# A helical minibinder for a Bordetella DUF3298 protein

The surface this binder covers is a spread of β-strands on a DUF3298 domain-containing protein from Bordetella, along with neighboring loops and a short helical stretch near the C-terminus. Aromatic and aliphatic side chains lie across it, interspersed with many acidic ones. The binder has 68 residues and meets this surface with two helices.

Target sequence: MEHIETPLGTLAVSTDEEGQLYAQATWQQGEREVFYTIMLDAQHQLTAEPTFVLERLARLDEFTQAATRHLQEALGTPEEVGHNGLLLWGEELTFWGGTSWSILFAEGAFPICQPYGVLANFEGDQLVNFDDLSDAEEA

Starting binder: MSEEEEKEEARRALREYARERRRAKRIVEEFVARGGSPEEGRRLYREYRFEKGKENLIEYLKWLRRNR

The predicted pose of the binder on its target:
């Protein structure tokens, strides 16, 4: 498995079938581990600044709260909460380049989260929109 | 490849990611339940997710962004 050394540490490098390079790792805060992916350019360089990535990771609860509030306002508050009282969880982050990034909440209490979770899309600090992933079931 | 075929491949990838995620969690839970250390269980989950599920998730998300 190929790796690159970055200010974020050693990251695992993958190439998809279309030739897109990306780097992946986990970030740990206490007992919490968060998977994240950063797109690479053809020279194996990060397309998102390391400090930008670290700031989003360190502030992940803030962004999760913003996404939760937005869905509550749009869809109402679910009657049941998930594990530990959370409404969204199972976070996986993808940094698309520049300040464009997304959080997949692989699980959540809102109906839109069934069965594949919901994708929250951000630009910098701003929540832009969500993608409903349930359409993958329609095949 | 047609647009419909590309869409169906992406949908399949997301469904596979979800199955792989559930399988990985189950494998690790069984490892710990049989007396494996929780720390080693977390390491196995990380390695499994990097090798099996990540490609499927990224494939779907790339398609989603292109076709939104």

Every structure described here, and every gain, loss or tie in binding, is a computational estimate rather than a measurement. Each candidate adds one or more swaps to the template, meaning the best design so far, and is compared with it. Swaps always refer to binder residues.

## The W96 patch and the sheet around it

The first candidate is R65N, near the end of helix 2, where the arginine lies against target W96. Its predicted affinity is far lower than the template's. The model cannot place this binder with confidence. Asparagine is probably too short to cover the indole ring as arginine does.

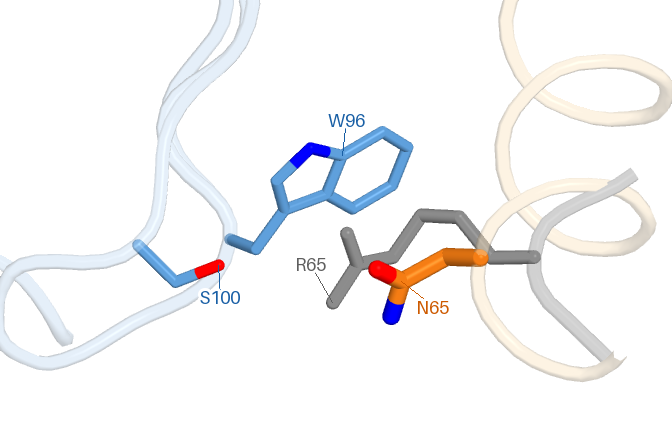
R65N beside target W96 and S100, with the old side chain in gray, the new one in orange and target residues in blue. Dashes in these pictures mark polar contacts in a single prediction; the text counts only contacts that most of the models share.

In R49W+E51R+L64S, binder R49 starts out against target F35 and salt-bridged to E92, binder E51 grazes target M1, and binder L64 rests on target D131. According to the prediction, this variant binds much worse. The tryptophan contacts target Q24, F35 and E92, hydrogen bonding to the last. The serine hydrogen bonds to target D131, and the new arginine finds no lasting partner. Among other shifts, binder I58 leaves target T37 and binder R66 loses its salt bridge to target E18. The new contacts apparently fail to repay the losses, though no single swap can be blamed.

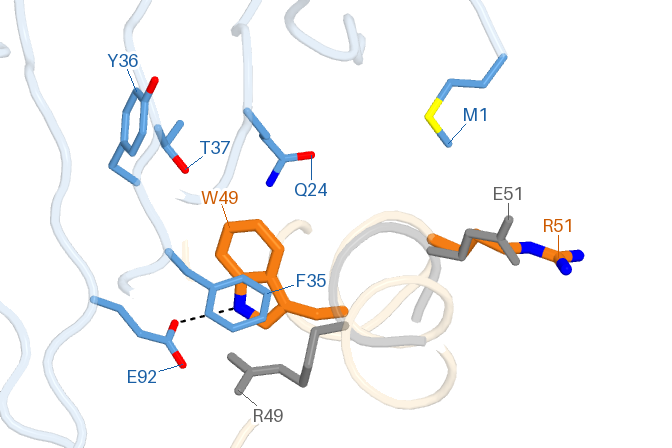
R49W and E51R, with target M1, Q24, F35, T37 and E92.

R21F changes a helix 1 arginine that lies on target A106 and E107 and forms a salt bridge with the glutamate. Binding is predicted to be severely impaired, and no reliable pose emerges. A phenyl ring has no charge to offer this acidic spot, which may explain the loss.

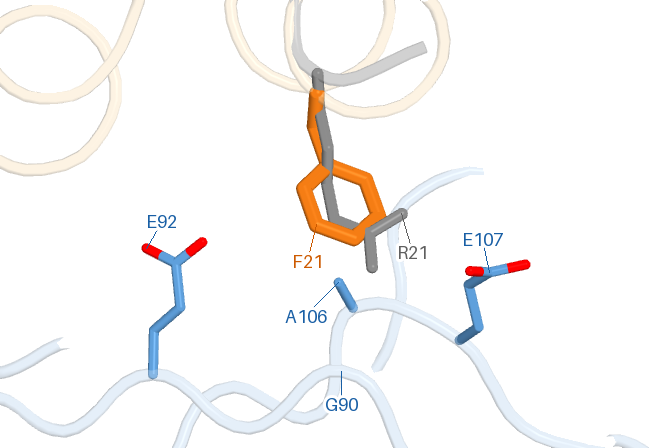
R21F near target E92, A106 and E107.

L14F+R21Y+I58K replaces the same arginine along with two nonpolar residues: binder L14, on target Y116 and A136, and binder I58, on target Y22, T37 and M39. Modelled affinity falls far below the template's, and the docking is uncertain. Losing the arginine could be enough, but a lysine in a largely nonpolar site may also be costly.

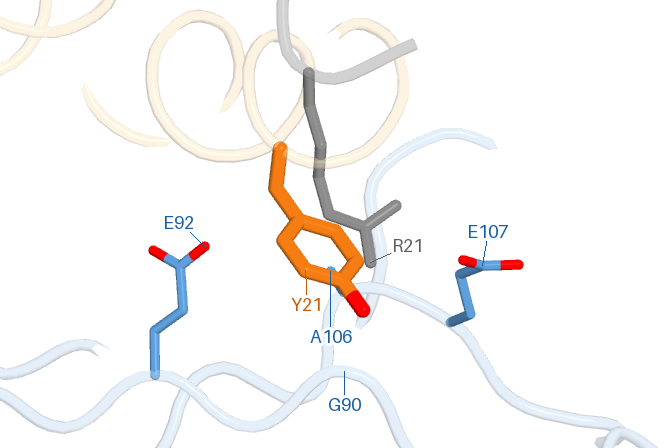
R21Y near target E92, A106 and E107.

R65Y puts a ring in place of the arginine on target W96. The prediction has it binding worse than the template. Tyrosine keeps the W96 contact and hydrogen bonds to target S100, while binder L57 gains target E92 and binder I58 loses target M39. A large side chain seems to preserve more than asparagine does, yet arginine's flexibility and charge may suit the site better.

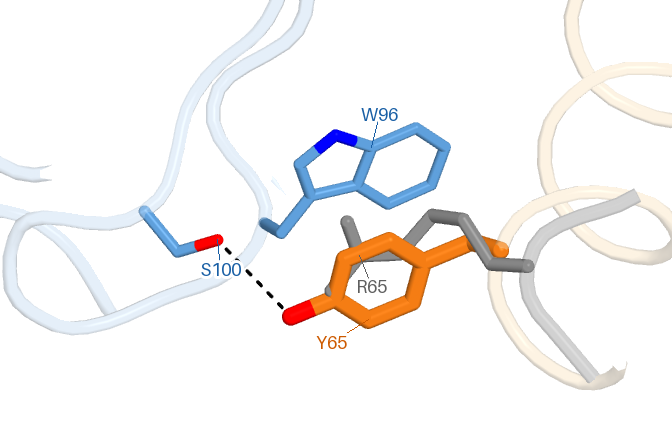
R65Y with target W96 and S100.

L57Y+L64M+R65Q alters the binder residues resting on target L104, D131 and W96, respectively. Binding-wise, it is predicted to be badly impaired, and its position on the target is unresolved. Another loss of R65 is a plausible cause, although the tyrosine might also crowd the sheet.

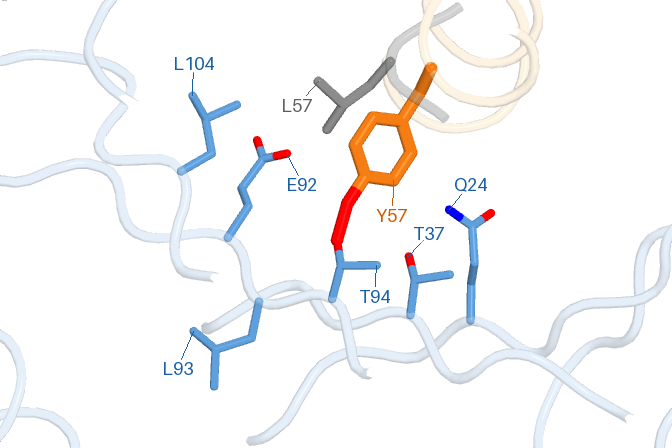
L57Y among target T37, E92, T94 and L104.

## The Y116 loop and the central strands

R11I+F50A+E51L touches both helices. Binder R11 contacts target A136 and hydrogen bonds to the backbone of D135. Binder F50 covers target Q24, A25, T26 and F35, and binder E51 only brushes target M1. Computed affinity is about the same, and the template stays. The isoleucine still meets target A136, but neither new helix 2 residue holds a contact, and binder L14 slips off A136. The contacts do not explain the tie. The phenyl ring and the backbone hydrogen bond appear dispensable, at least in this combination.

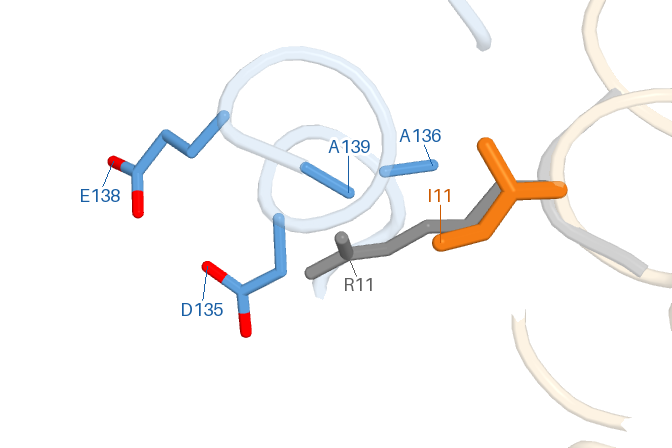
R11I beside target D135, A136, E138 and A139.

F50L+K54S+Y60E changes that phenylalanine again, plus binder K54, which rests on target Q24, and binder Y60, which rests on target L133. According to the prediction, it binds far worse, with no dependable pose. Since alanine at position 50 is tolerated in the previous candidate, suspicion leans toward the shortened residue 54 or the extra negative charge facing an acidic target.

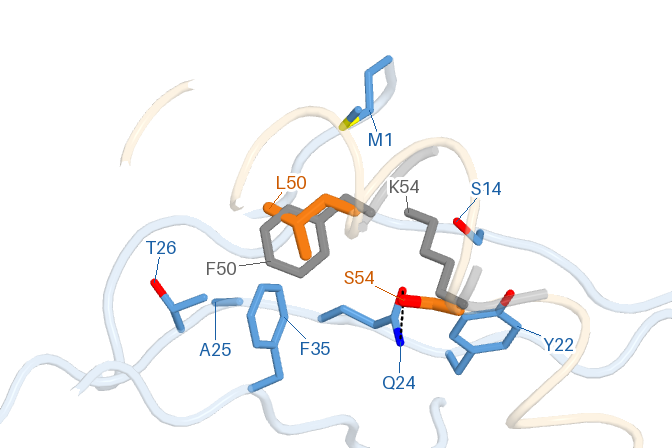
F50L and K54S, with target Y22, Q24, T26 and F35.

R15V replaces an arginine that lies along target Y116 and hydrogen bonds to the backbone of A136. Predicted binding is greatly impaired. Valine still touches Y116 and also meets target E137, and binder R65 gains a hydrogen bond to target S100. Valine cannot make the arginine's backbone bond, however. That loss, with the missing charge and valine's weaker preference for helices, probably accounts for the drop.

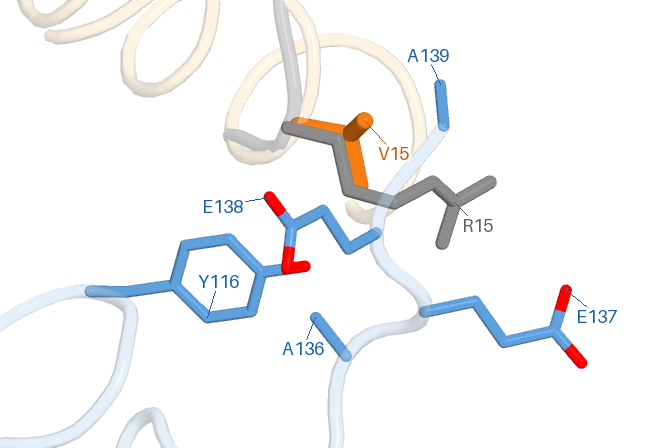
R15V with target Y116, A136 and E137.

Y17N shortens a binder tyrosine that contacts target L104 and E92 and hydrogen bonds to the glutamate. Affinity is estimated to be much lower than the template's, and the model settles on no clear arrangement. Asparagine can form hydrogen bonds, but presumably lacks the reach to serve both partners.

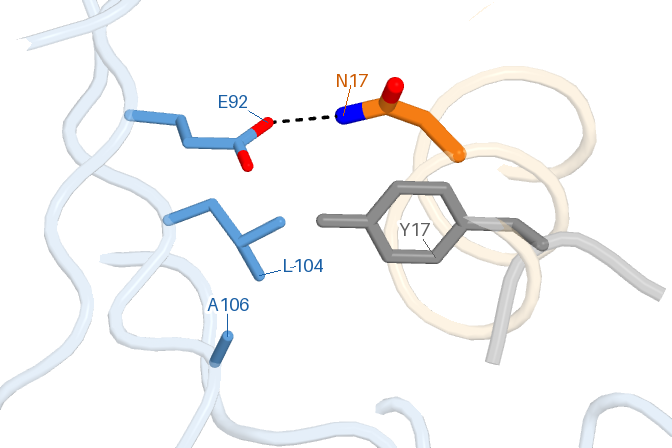
Y17N facing target E92, L104 and A106.

## The binder's tail and the length of helix 2

R68E reverses the charge of the binder's terminal residue, which forms a salt bridge with target D131. The variant is predicted to bind far worse and cannot be docked convincingly. Replacing an attraction with a likely repulsion is the simplest explanation.

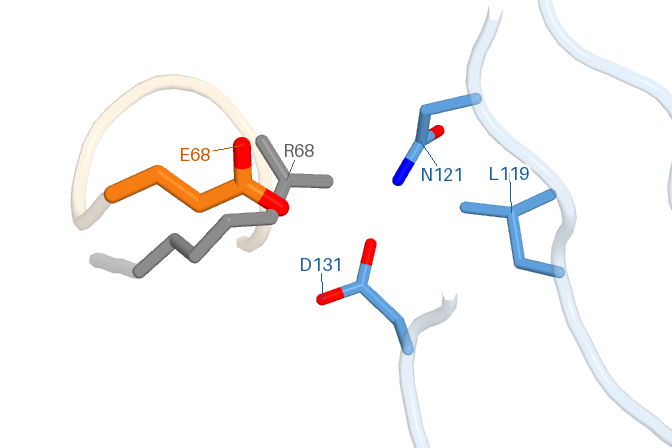
R68E near target L119, N121 and D131.

K25Y+Y45W+R68Y removes that same salt bridge and the one from binder K25 to target E107. It also enlarges binder Y45, which sits on target F35. In the model, binding is heavily impaired and the pose is doubtful. Lost charge pairing is a likely contributor, though the tryptophan's part cannot be separated out.

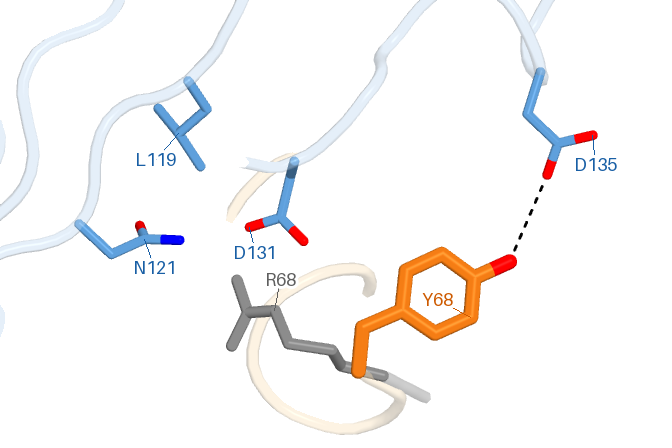
R68Y near target N121, D131 and D135.

E59K reverses the charge of a helix 2 glutamate that has no lasting contact with the target. Predicted affinity is higher, and this candidate becomes the template. The lysine forms a salt bridge with target E17, and binder K54 picks up a hydrogen bond to target T37. The swap probably helps by replacing a negative charge near an acidic loop with a complementary one.

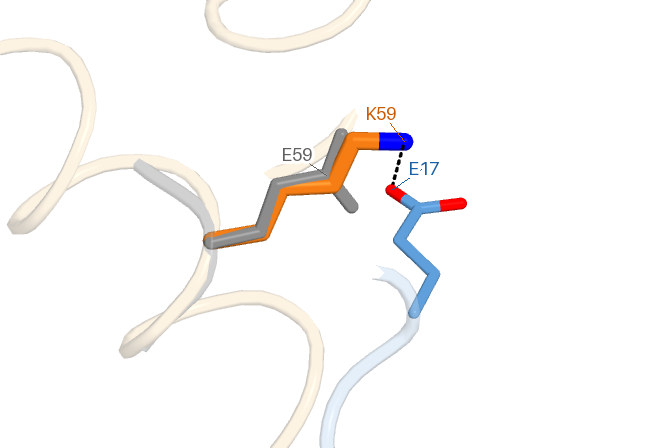
E59K and target E17.

I58L, made on the template that now carries K59, reshapes a side chain resting on target Y22 and M39. According to the prediction, it binds about as well, and the swap is not kept. Leucine retains both contacts and reaches target W96, while binder Y60 gains target A136. The site seems to accept either isomer.

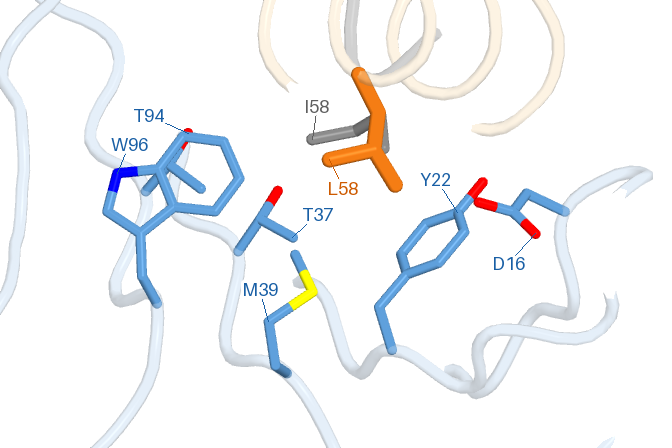
I58L among target Y22, M39 and W96.

In R46K+E55M+L61D, binder R46 initially contacts target T26 and forms a salt bridge with E33. Binder E55 skims target Y22, and binder L61 sits on target W96 and L119. Binding is expected to be far weaker, and no trustworthy complex results. Burying aspartate against nonpolar residues looks the most damaging change, but it is not tested alone.

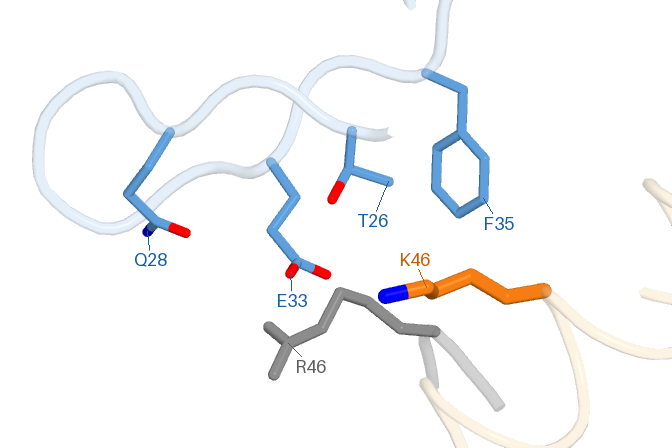
R46K with target T26, E33 and F35.

I58L+L61A+R65Y changes the binder residues on target Y22 and M39, on W96 and L119, and on W96, respectively. Computed affinity is far below the template's, and the placement is unreliable. I58L alone is neutral and R65Y alone costs less on the earlier template, so trimming L61 may well add to the damage by uncovering the nonpolar patch.

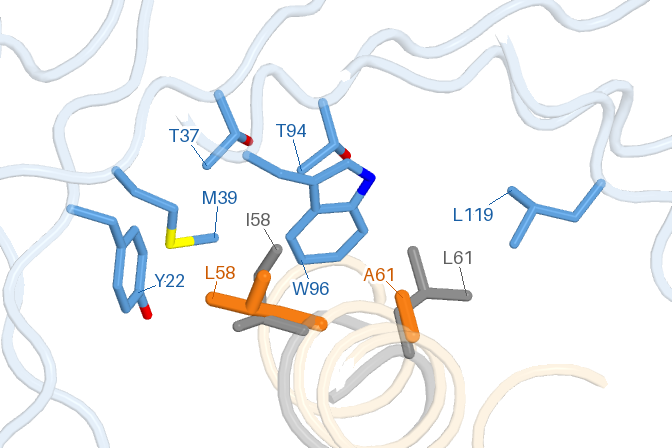
I58L and L61A, with target Y22, M39, W96 and L119.

## Around target E92

R21H replaces an arginine that, in the current template, forms salt bridges with target E92 and E107 and lies against A106. The prediction is for worse binding. Histidine only grazes those residues, although binder R11 gains a hydrogen bond to the backbone of target E137. Like the phenylalanine and tyrosine results, this suggests that position 21 needs length and a dependable positive charge.

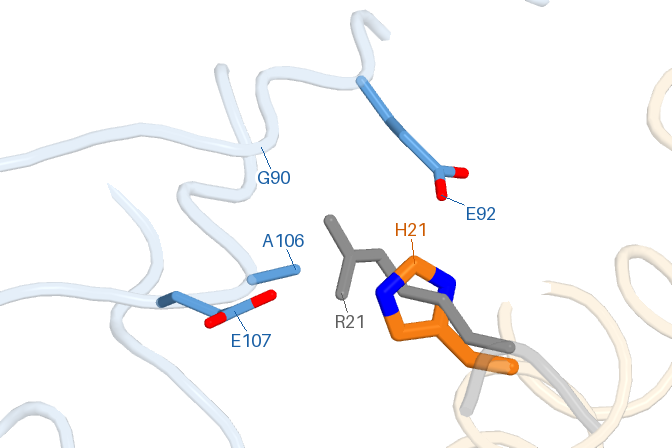
R21H near target E92, A106 and E107.

R11K+R49Y+K54F changes three basic residues. Binder R11 contacts target A136 and E138 and hydrogen bonds to the D135 backbone. Binder R49 lies on target F35, binder K54 hydrogen bonds to target T37, and both form salt bridges with target E92. Binding-wise, the variant is predicted to be improved, and it becomes the template.

The new lysine keeps only target A136. The tyrosine lies on target F35 and E92 and hydrogen bonds to the glutamate, while the phenylalanine covers target Y22, Q24 and T37. Binder K59 settles against target E17, and binder K25 loses its salt bridge to target E107. Aromatic packing on the sheet may outweigh the lost charge pairs, especially as binder R21 still pairs with E92, but the credit belongs to the set.

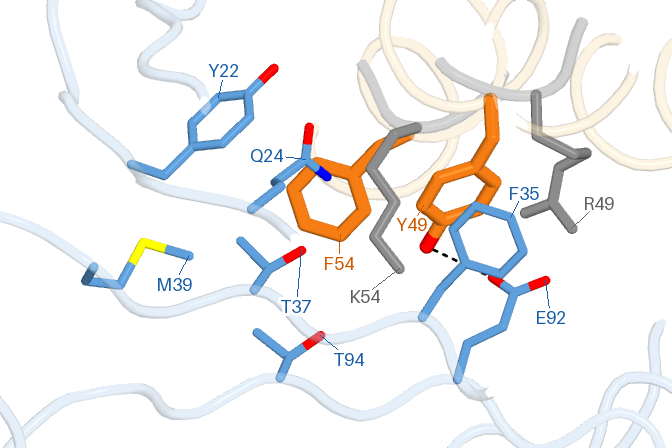
K54F and R49Y, with target Y22, Q24, F35, T37 and E92.

## The whole interface

The best design overall is R11K+R49Y+K54F+E59K. It is predicted to bind far better than the starting binder, with a confidently modelled interface.

Final binder: MSEEEEKEEAKRALREYARERRRAKRIVEEFVARGGSPEEGRRLYREYYFEKGFENLIKYLKWLRRNR

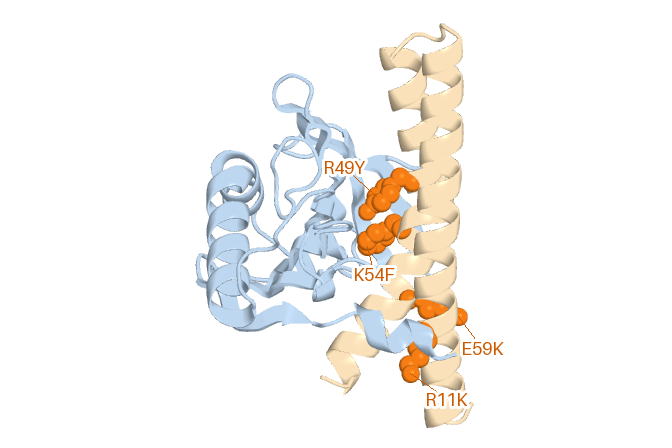
The final complex, with the target in pale blue, the binder in pale orange and side chains that differ from the start as orange spheres.

The predictions favor a binder that covers the sheet with nonpolar and aromatic side chains and meets the surrounding acids with long, positive ones. Single swaps give the clearest support for binder R15 at target Y116 and A136, Y17 at target E92 and L104, R21 at target E92 and E107, R65 on target W96, R68 at target D131, and K59 at target E17.

On the sheet, binder position 58 takes isoleucine or leucine against target Y22 and M39. Combined swaps point less firmly to leucine at 61 over target W96 and L119, tyrosine at 49 by target F35 and E92, and phenylalanine at 54 by target Y22. Binder positions 11, 50 and 51 appear more forgiving.

The predictions argue against shortening binder residues 15, 17 or 65, putting rings at 21 or 65, and placing acidic side chains opposite the target's own acids or on its nonpolar patch.